# Fitting a Helical Minibinder to a Cold Shock Domain

A surface that mixes exposed aromatic rings with charged and polar groups poses two problems at once. A binder must cover the rings closely enough to displace water, while giving any polar group it buries a new partner. The target here, a cold shock domain-containing protein from Pseudonocardiaceae (possibly one domain of it), presents such a surface.

Target sequence: MESGVEYNGHVEIWHVNDGWGVVGVQGQSSKIWGHYSHIEASGFRSLAIGDRVKIKAEPADQDGYHWRATWIRKEP

Starting minibinder, 73 residues: QSKEELQQEAFEALEKERKKFLKDMTKKNAKKYLKKLKKLKKKILKKSKGKISPKFVKGMVDNLADQAEAILQ

This is the structural model for those sequences.
Amino acid sequence: MESGVEYNGHVEIWHVNDGWGVVGVQGQSSKIWGHYSHIEASGFRSLAIGDRVKIKAEPADQDGYHWRATWIRKEP
Amino acid sequence: QSKEELQQEAFEALEKERKKFLKDMTKKNAKKYLKKLKKLKKKILKKSKGKISPKFVKGMVDNLADQAEAILQ
């Protein structure tokens, strides 16, 4: 994975109460830690397991993950 | 008021301050913005009366503070 590159991902874990989760990326073995505040939306910000997303990330150490989202957009 | 509504209101309050900061990203304004985020974090947690996780609010504030913290480094 490369920092700042847009990827196709899917939500694997989403902890609604704590506002964070994990996104798997198409063609990558690395997982991305994401937060409610990273979600770009025109209405309510929500993600659920299985949602398709566009995502950008940066290297980070977060809850045992080595990538943290910088931007997430839920796909239709 | 539901948890989801409180989460959205909390984000909107913080994001409003971020949008103001993004219009004029001086070191002076970065300091003011970070101070406002800390104050809003306390107000949000108090208003929620335990309905919003402290981890949720902390993660939100940390993410919204990134650009201002970078300016002050």

All structures and outcomes are computed rather than measured, with each effect drawn from a comparison of predicted interfaces. Every trial edits the template, the best design so far, and is judged against it. The first template is the starting design, which has no reliably predicted position on the target.

## Trial 1: K3M, F11L, F56L, D66P

Together, K3M, F11L, F56L and D66P give a predicted loss. Neither design docks convincingly, so contacts cannot explain it. The binder gives up two aromatic rings and takes a proline into helix 3, and any of these changes might contribute. The template stays.

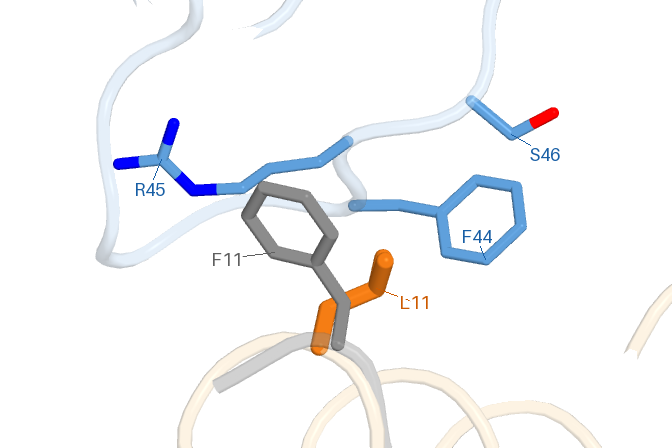
F11L near target Phe44, Arg45 and Ser46, with the old binder laid onto the new pose, the old side chain gray, the new one orange and target residues blue. Dashes in these pictures mark polar contacts in a single prediction; the text follows the consensus of the predictions, so the two can differ.

## Trial 2: F11H

F11H alone brings a predicted loss and is dropped. Histidine keeps a ring at this position in binder helix 1, but a smaller, more polar one. Reduced hydrophobicity is a possible cause, though the placement remains too uncertain to tell.

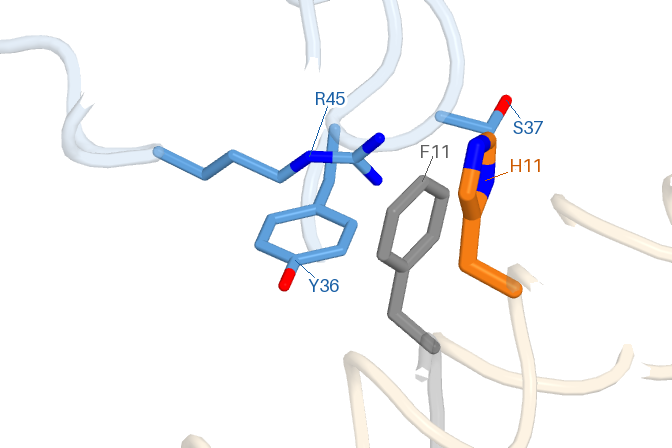
F11H beside target Tyr36, Ser37 and Arg45.

## Trial 3: N63P

N63P produces a large predicted gain and enters the template. The binder now has a well-defined position, with its Pro63, in helix 3, resting against target Arg68. Proline lacks a backbone amide hydrogen and usually disturbs a helix. Here its rigid ring may shape helix 3 to suit the target, while offering a nonpolar surface to the arginine side chain.

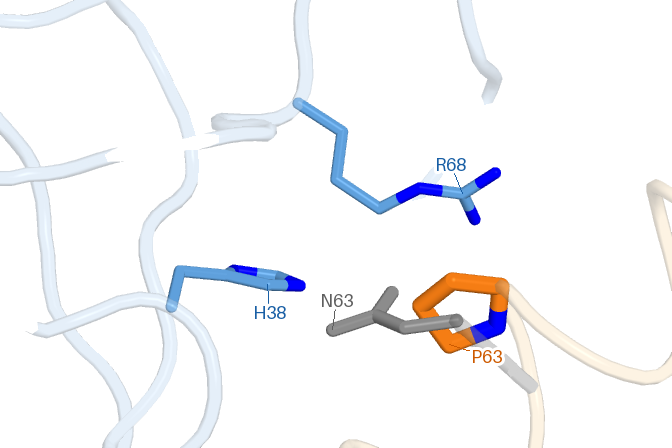
N63P near target His38 and Arg68, with the old binder laid onto the new pose.

## Trial 4: K3Q, Q8E, S53T

Combining K3Q, Q8E and S53T yields a predicted gain, and all three are carried forward. Binder Gln3 keeps the hydrogen bond that lysine made to target Asn17. At binder position 8, glutamate turns a hydrogen bond with target Arg45 into a salt bridge and adds side-chain and backbone hydrogen bonds to target Tyr36. Binder Thr53 still bonds to target Asp18, with less packing, and now reaches the backbone of target Asn17.

Elsewhere, binder Gln7 and Met60 settle against target Tyr36 and Ser37, respectively, while binder Phe56 loses a backbone bond with target Asp18. Better polar pairing plausibly helps, but no single edit can be credited.

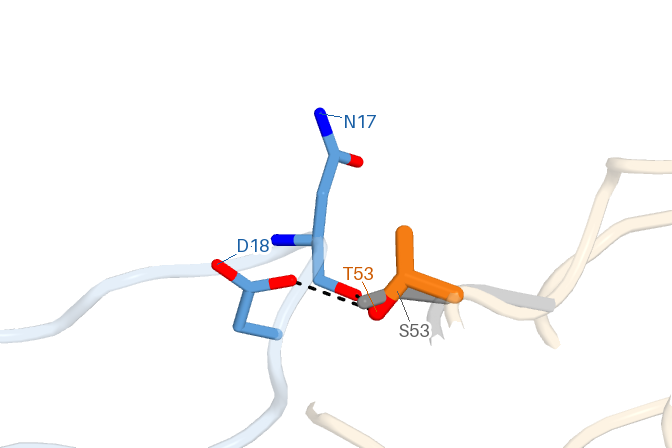
S53T beside target Asn17 and Asp18.

## Trial 5: Q7M, F11Q, K49G, V57L

Q7M, F11Q, K49G and V57L leave the prediction essentially unchanged, so the template stands. Binder Met7 lies against target Tyr36, as glutamine did. Where binder Phe11 covered target Ser37 and Arg45, glutamine hydrogen-bonds to both, perhaps compensating for the missing ring. Binder positions 49 and 57 make no lasting target contact before or after.

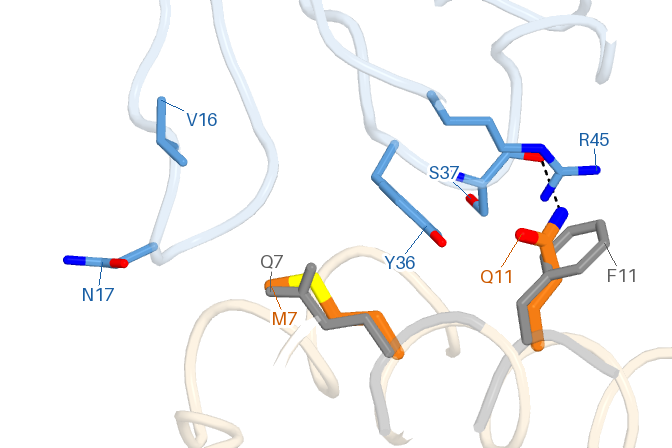
F11Q and Q7M with target Asn17, Tyr36, Ser37 and Arg45.

## Trial 6: E4D, E5L, G59Y

The edits E4D, E5L and G59Y cause a large predicted loss and are discarded. Binder Asp4 still meets target Phe44, and binder position 5 stays out of contact. Binder Gly59 only grazed target Trp33 and His35, whereas tyrosine presses on both, reaches target Trp20 and hydrogen-bonds to target Asp63.

However, the backbone of binder Met60 loses its hydrogen bond to target His35. A bulky ring may prop helix 3 away from the surface, so added contacts need not mean a better fit.

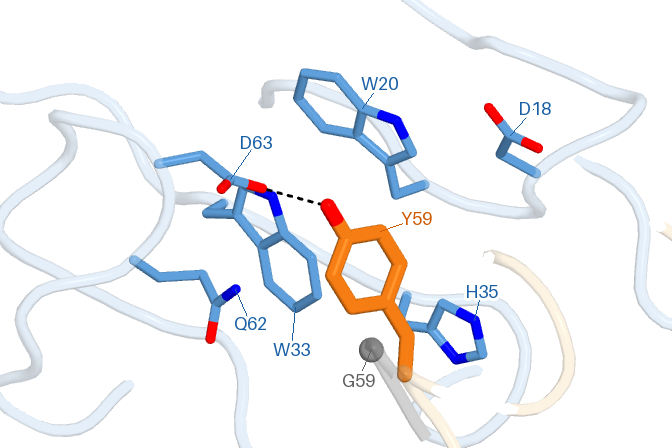
G59Y among target Trp20, Trp33, His35 and Asp63.

## Trial 7: K19E

K19E makes no appreciable predicted difference and is not kept. Neither side chain at this helix 1 position engages the target, which probably explains why the binder tolerates the charge reversal.

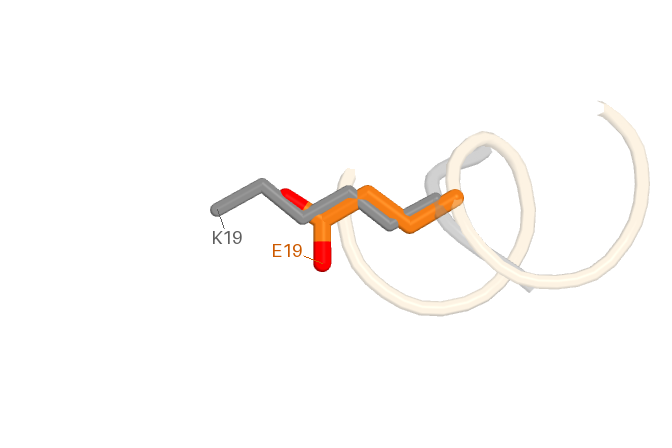
K19E, with no target residue close enough to be drawn.

## Trial 8: E4K, E8K, F11M, F56L

With E4K, E8K, F11M and F56L comes a large predicted loss, and the template is retained. The variant cannot be placed reliably. In the template, binder Glu4 touches target Phe44, binder Glu8 and Phe11 both engage target Arg45, and binder Phe56 nestles among target Asp18, Gly19, His35 and Tyr36. Lysine near the arginine could be repelled, and removing two rings could loosen the packing, but these effects cannot be separated.

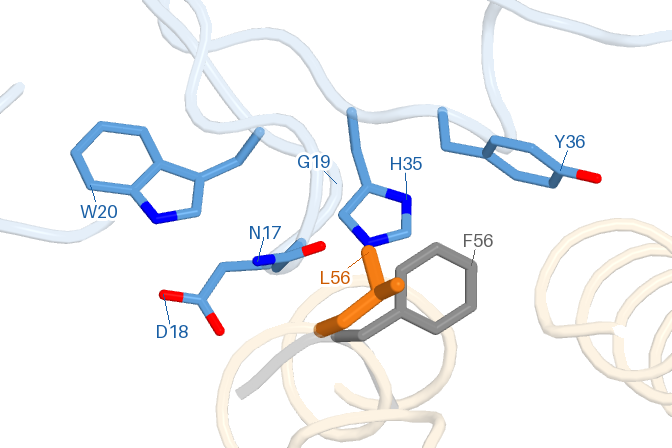
F56L near target Asp18, Gly19, His35 and Tyr36, with the variant laid onto the earlier design's pose.

## Trial 9: R18Y

R18Y results in a predicted loss and is set aside. Neither arginine nor tyrosine at this binder position holds a contact with the target, so the interface offers no direct explanation.

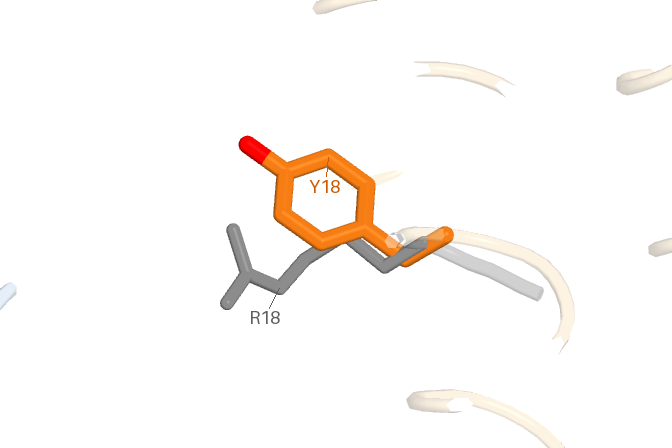
R18Y, with no target residue near enough to show.

## Trial 10: E4K, E5Q, F11R, D62E

E4K, E5Q, F11R and D62E lead to a large predicted loss, and none is kept. The docking becomes uncertain. Binder Arg11 would place a positive charge beside target Arg45, where phenylalanine lay, just as helix 1 loses two acidic groups. Repulsion is one reasonable inference. Lengthening binder Asp62 could also upset its hydrogen bond to target Gln62.

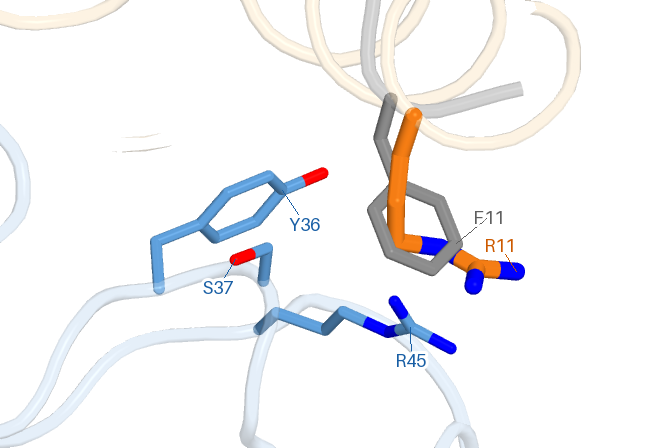
F11R beside target Tyr36, Ser37 and Arg45.

## Trial 11: F11W, K55R, F56M

For F11W, K55R and F56M, the result is a large predicted loss, leaving the template in place. No dependable arrangement of the complex emerges. All three original residues fit against the target, binder Lys55 lying along target Asp18 and Trp20. Since the edits broadly preserve charge and hydrophobic character, altered shape is a likely cause.

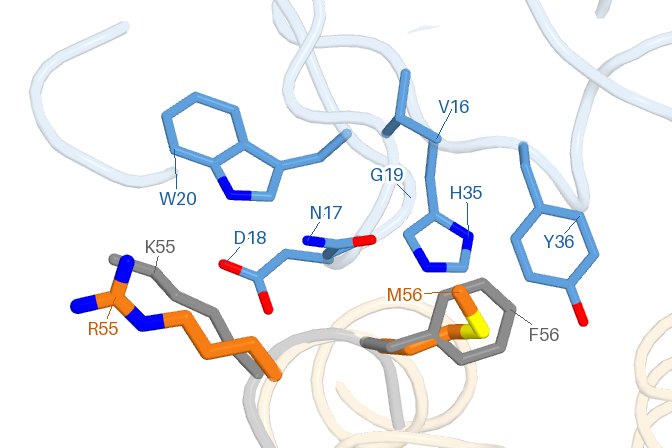
F56M and K55R with target Asp18, Gly19, Trp20, His35 and Tyr36.

## Trial 12: F56Y

On its own, F56Y gives a large predicted loss and is rejected. Tyrosine keeps phenylalanine's contacts with target Asp18, Gly19, His35 and Tyr36. The differences appear in helix 1: binder Gln3 loses its bond to target Asn17, and target Tyr36 loses both the packing of binder Gln7 and the backbone bond from binder Glu8. The site seems to fit phenylalanine so closely that one added hydroxyl shifts the neighbouring helix.

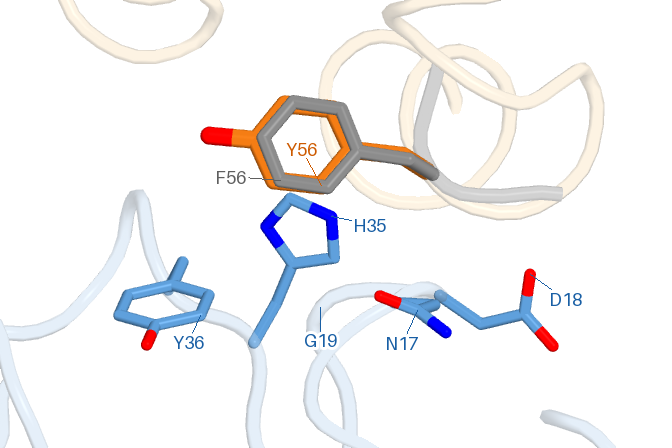
F56Y among target Asn17, Asp18, Gly19, His35 and Tyr36.

## Trial 13: Q7M, L14F, L22E, K41E

Q7M, L14F, L22E and K41E deliver a predicted gain, and this variant becomes the template. Binder Met7 spans target Asn17 and Tyr36, where glutamine lay only against the tyrosine. Its flexible, sulfur-containing chain is well suited to an aromatic neighbour.

Yet Q7M was also part of trial 5, which brought no gain. The other three edits make no persistent target contact, but may contribute through the binder's fold or its more negative charge.

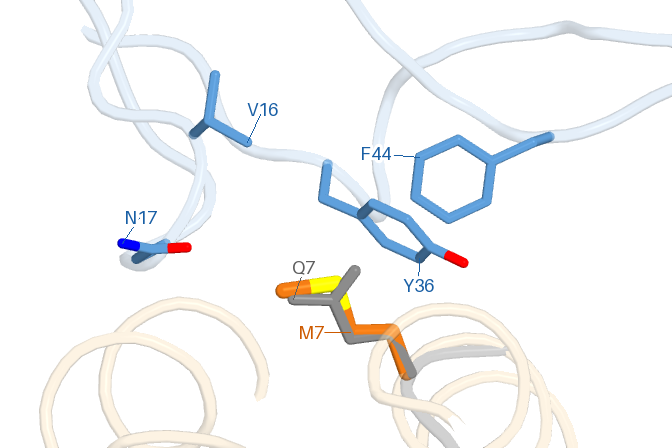
Q7M near target Val16, Asn17, Tyr36 and Phe44.

## Trial 14: K58R

The prediction for K58R is about level with the template, which stays. Binder Lys58 only brushed target Gln62, and arginine finds no regular partner. Binder Met7 also slips off target Asn17, suggesting that this contact is not decisive by itself.

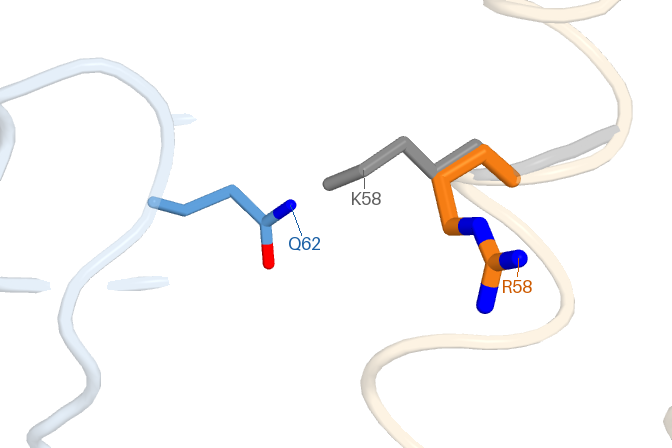
K58R near target Gln62.

## Trial 15: E8A

E8A is predicted to be roughly neutral and is not adopted. In the current template, binder Glu8 no longer shows its salt bridge to target Arg45 and bonds to target Tyr36 only through its own backbone. Alanine makes the same bond, which probably explains why the carboxylate is dispensable here.

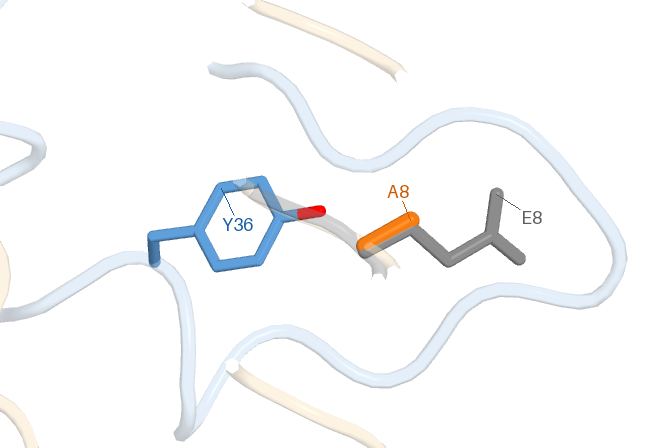
E8A beside target Tyr36.

## Trial 16: E4Q, E8V, F56W, P63R

Applying E4Q, E8V, F56W and P63R incurs a large predicted loss, so the template holds. Binder Gln4 stays on target Phe44, but binder Val8 lacks the backbone bond to target Tyr36. Binder Trp56 keeps its backbone bond to target His35 without packing against it, and binder Arg63 meets target His38 instead of Arg68.

Hydrogen bonds from binder Met60 to target His35 and from binder Asp62 to target Gln62 also disappear. The larger ring, the removal of proline or both may unseat helix 3.

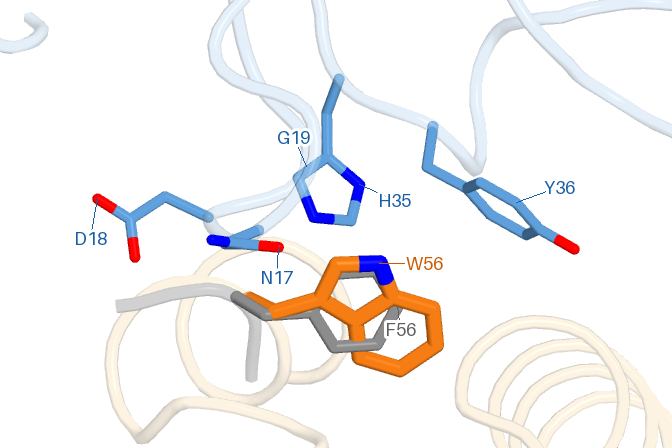
F56W among target Asp18, Gly19, His35 and Tyr36.

## Trial 17: Q3Y, G59L, M60L, D66E

Q3Y, G59L, M60L and D66E amount to a large predicted loss and are dropped. Binder Tyr3 forfeits the hydrogen bond to target Asn17, and binder Glu66 loses the salt bridge that aspartate made with target Arg68. Binder Leu60 still touches target His35 but lacks methionine's reach to target Tyr36 and Ser37.

Binder Leu59 covers target Trp20, Trp33 and His35, yet the backbones of binder residues 56 and 60 both let go of that histidine. As in trial 6, bulk at binder position 59 may prevent a close approach.

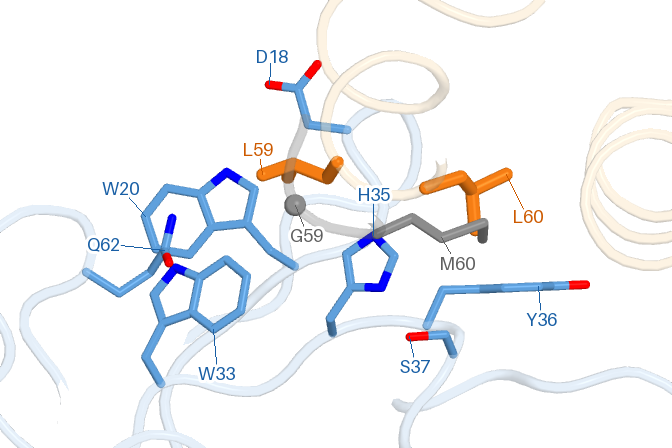
G59L and M60L with target Trp20, Trp33, His35, Tyr36 and Ser37.

## Trial 18: Q3N, K55Y, D62Y

From Q3N, K55Y and D62Y follows a large predicted loss, and the template is unchanged. The shorter binder Asn3 scarcely reaches target Asn17. Binder Tyr55 still lies on target Asp18 and Trp20, but replaces lysine's salt bridge to target Asp63 with a hydrogen bond. Binder Tyr62 touches target Gln62 without bonding to it, and binder Met60 loses its backbone bond to target His35. The remaining packing apparently cannot make up for the poorer polar pairing.

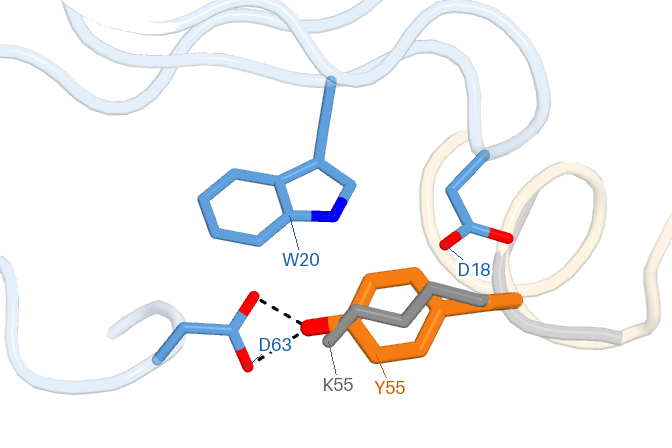
K55Y beside target Asp18, Trp20 and Asp63.

## Trial 19: E4P, M7I, F56I, M60L

E4P, M7I, F56I and M60L produce a large predicted loss and are not retained. The variant has no trustworthy placement. In the template, binder Met7, Phe56 and Met60 all converge on target Tyr36. Branched aliphatic side chains may fail to reproduce that fit, and proline could alter the start of helix 1 near target Phe44.

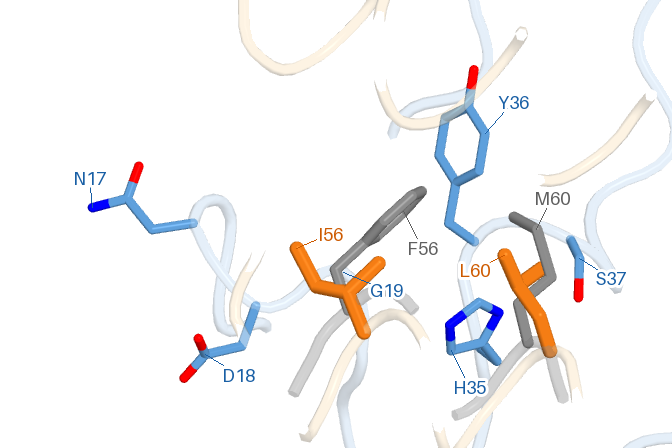
F56I and M60L with target Asp18, Gly19, His35, Tyr36 and Ser37.

## The resulting design

The best design is the template from trial 13, a large predicted gain over the start, with a confidently modelled interface. It carries K3Q, Q7M, Q8E, L14F, L22E, K41E, S53T and N63P.

Final sequence: QSQEELMEEAFEAFEKERKKFEKDMTKKNAKKYLKKLKKLEKKILKKSKGKITPKFVKGMVDPLADQAEAILQ

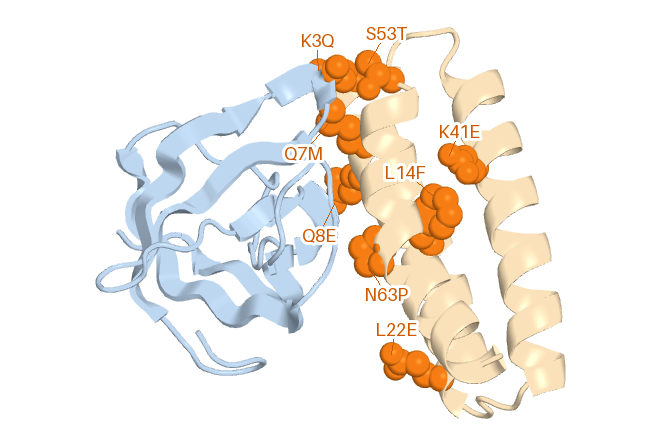
The final complex, with the target pale blue, the binder pale orange and side chains that differ from the start as orange spheres.

## What this target wants from a binder

The predictions favor a binder whose helix 3 lies close enough to target His35 to bond through its backbone. Binder Phe56 is the clearest side-chain requirement, since even tyrosine brings a large predicted loss. Binder Pro63, against target Arg68, supplies the only gain traced to a single edit. Glycine at binder position 59 and flexible methionine at 60 also appear preferred, though that evidence comes from combined edits.

Around this core, the favored design pairs polar groups: binder Gln3 with target Asn17, binder Thr53 with target Asp18, binder Lys55 with target Asp63, binder Asp62 with target Gln62, and binder Asp66 with target Arg68. Binder helix 1 adds Glu4 against target Phe44, with Met7 and Phe11 against target Tyr36. Binder position 8 accepts alanine, and position 11 tolerates glutamine in one combination.

The predictions argue against replacing binder Phe56 and, for unclear reasons, against tyrosine at binder position 18. More tentatively, they disfavor bulk at binder position 59, positive charge facing target Phe44 and Arg45, and changes of length or charge that break the polar pairs at the rim.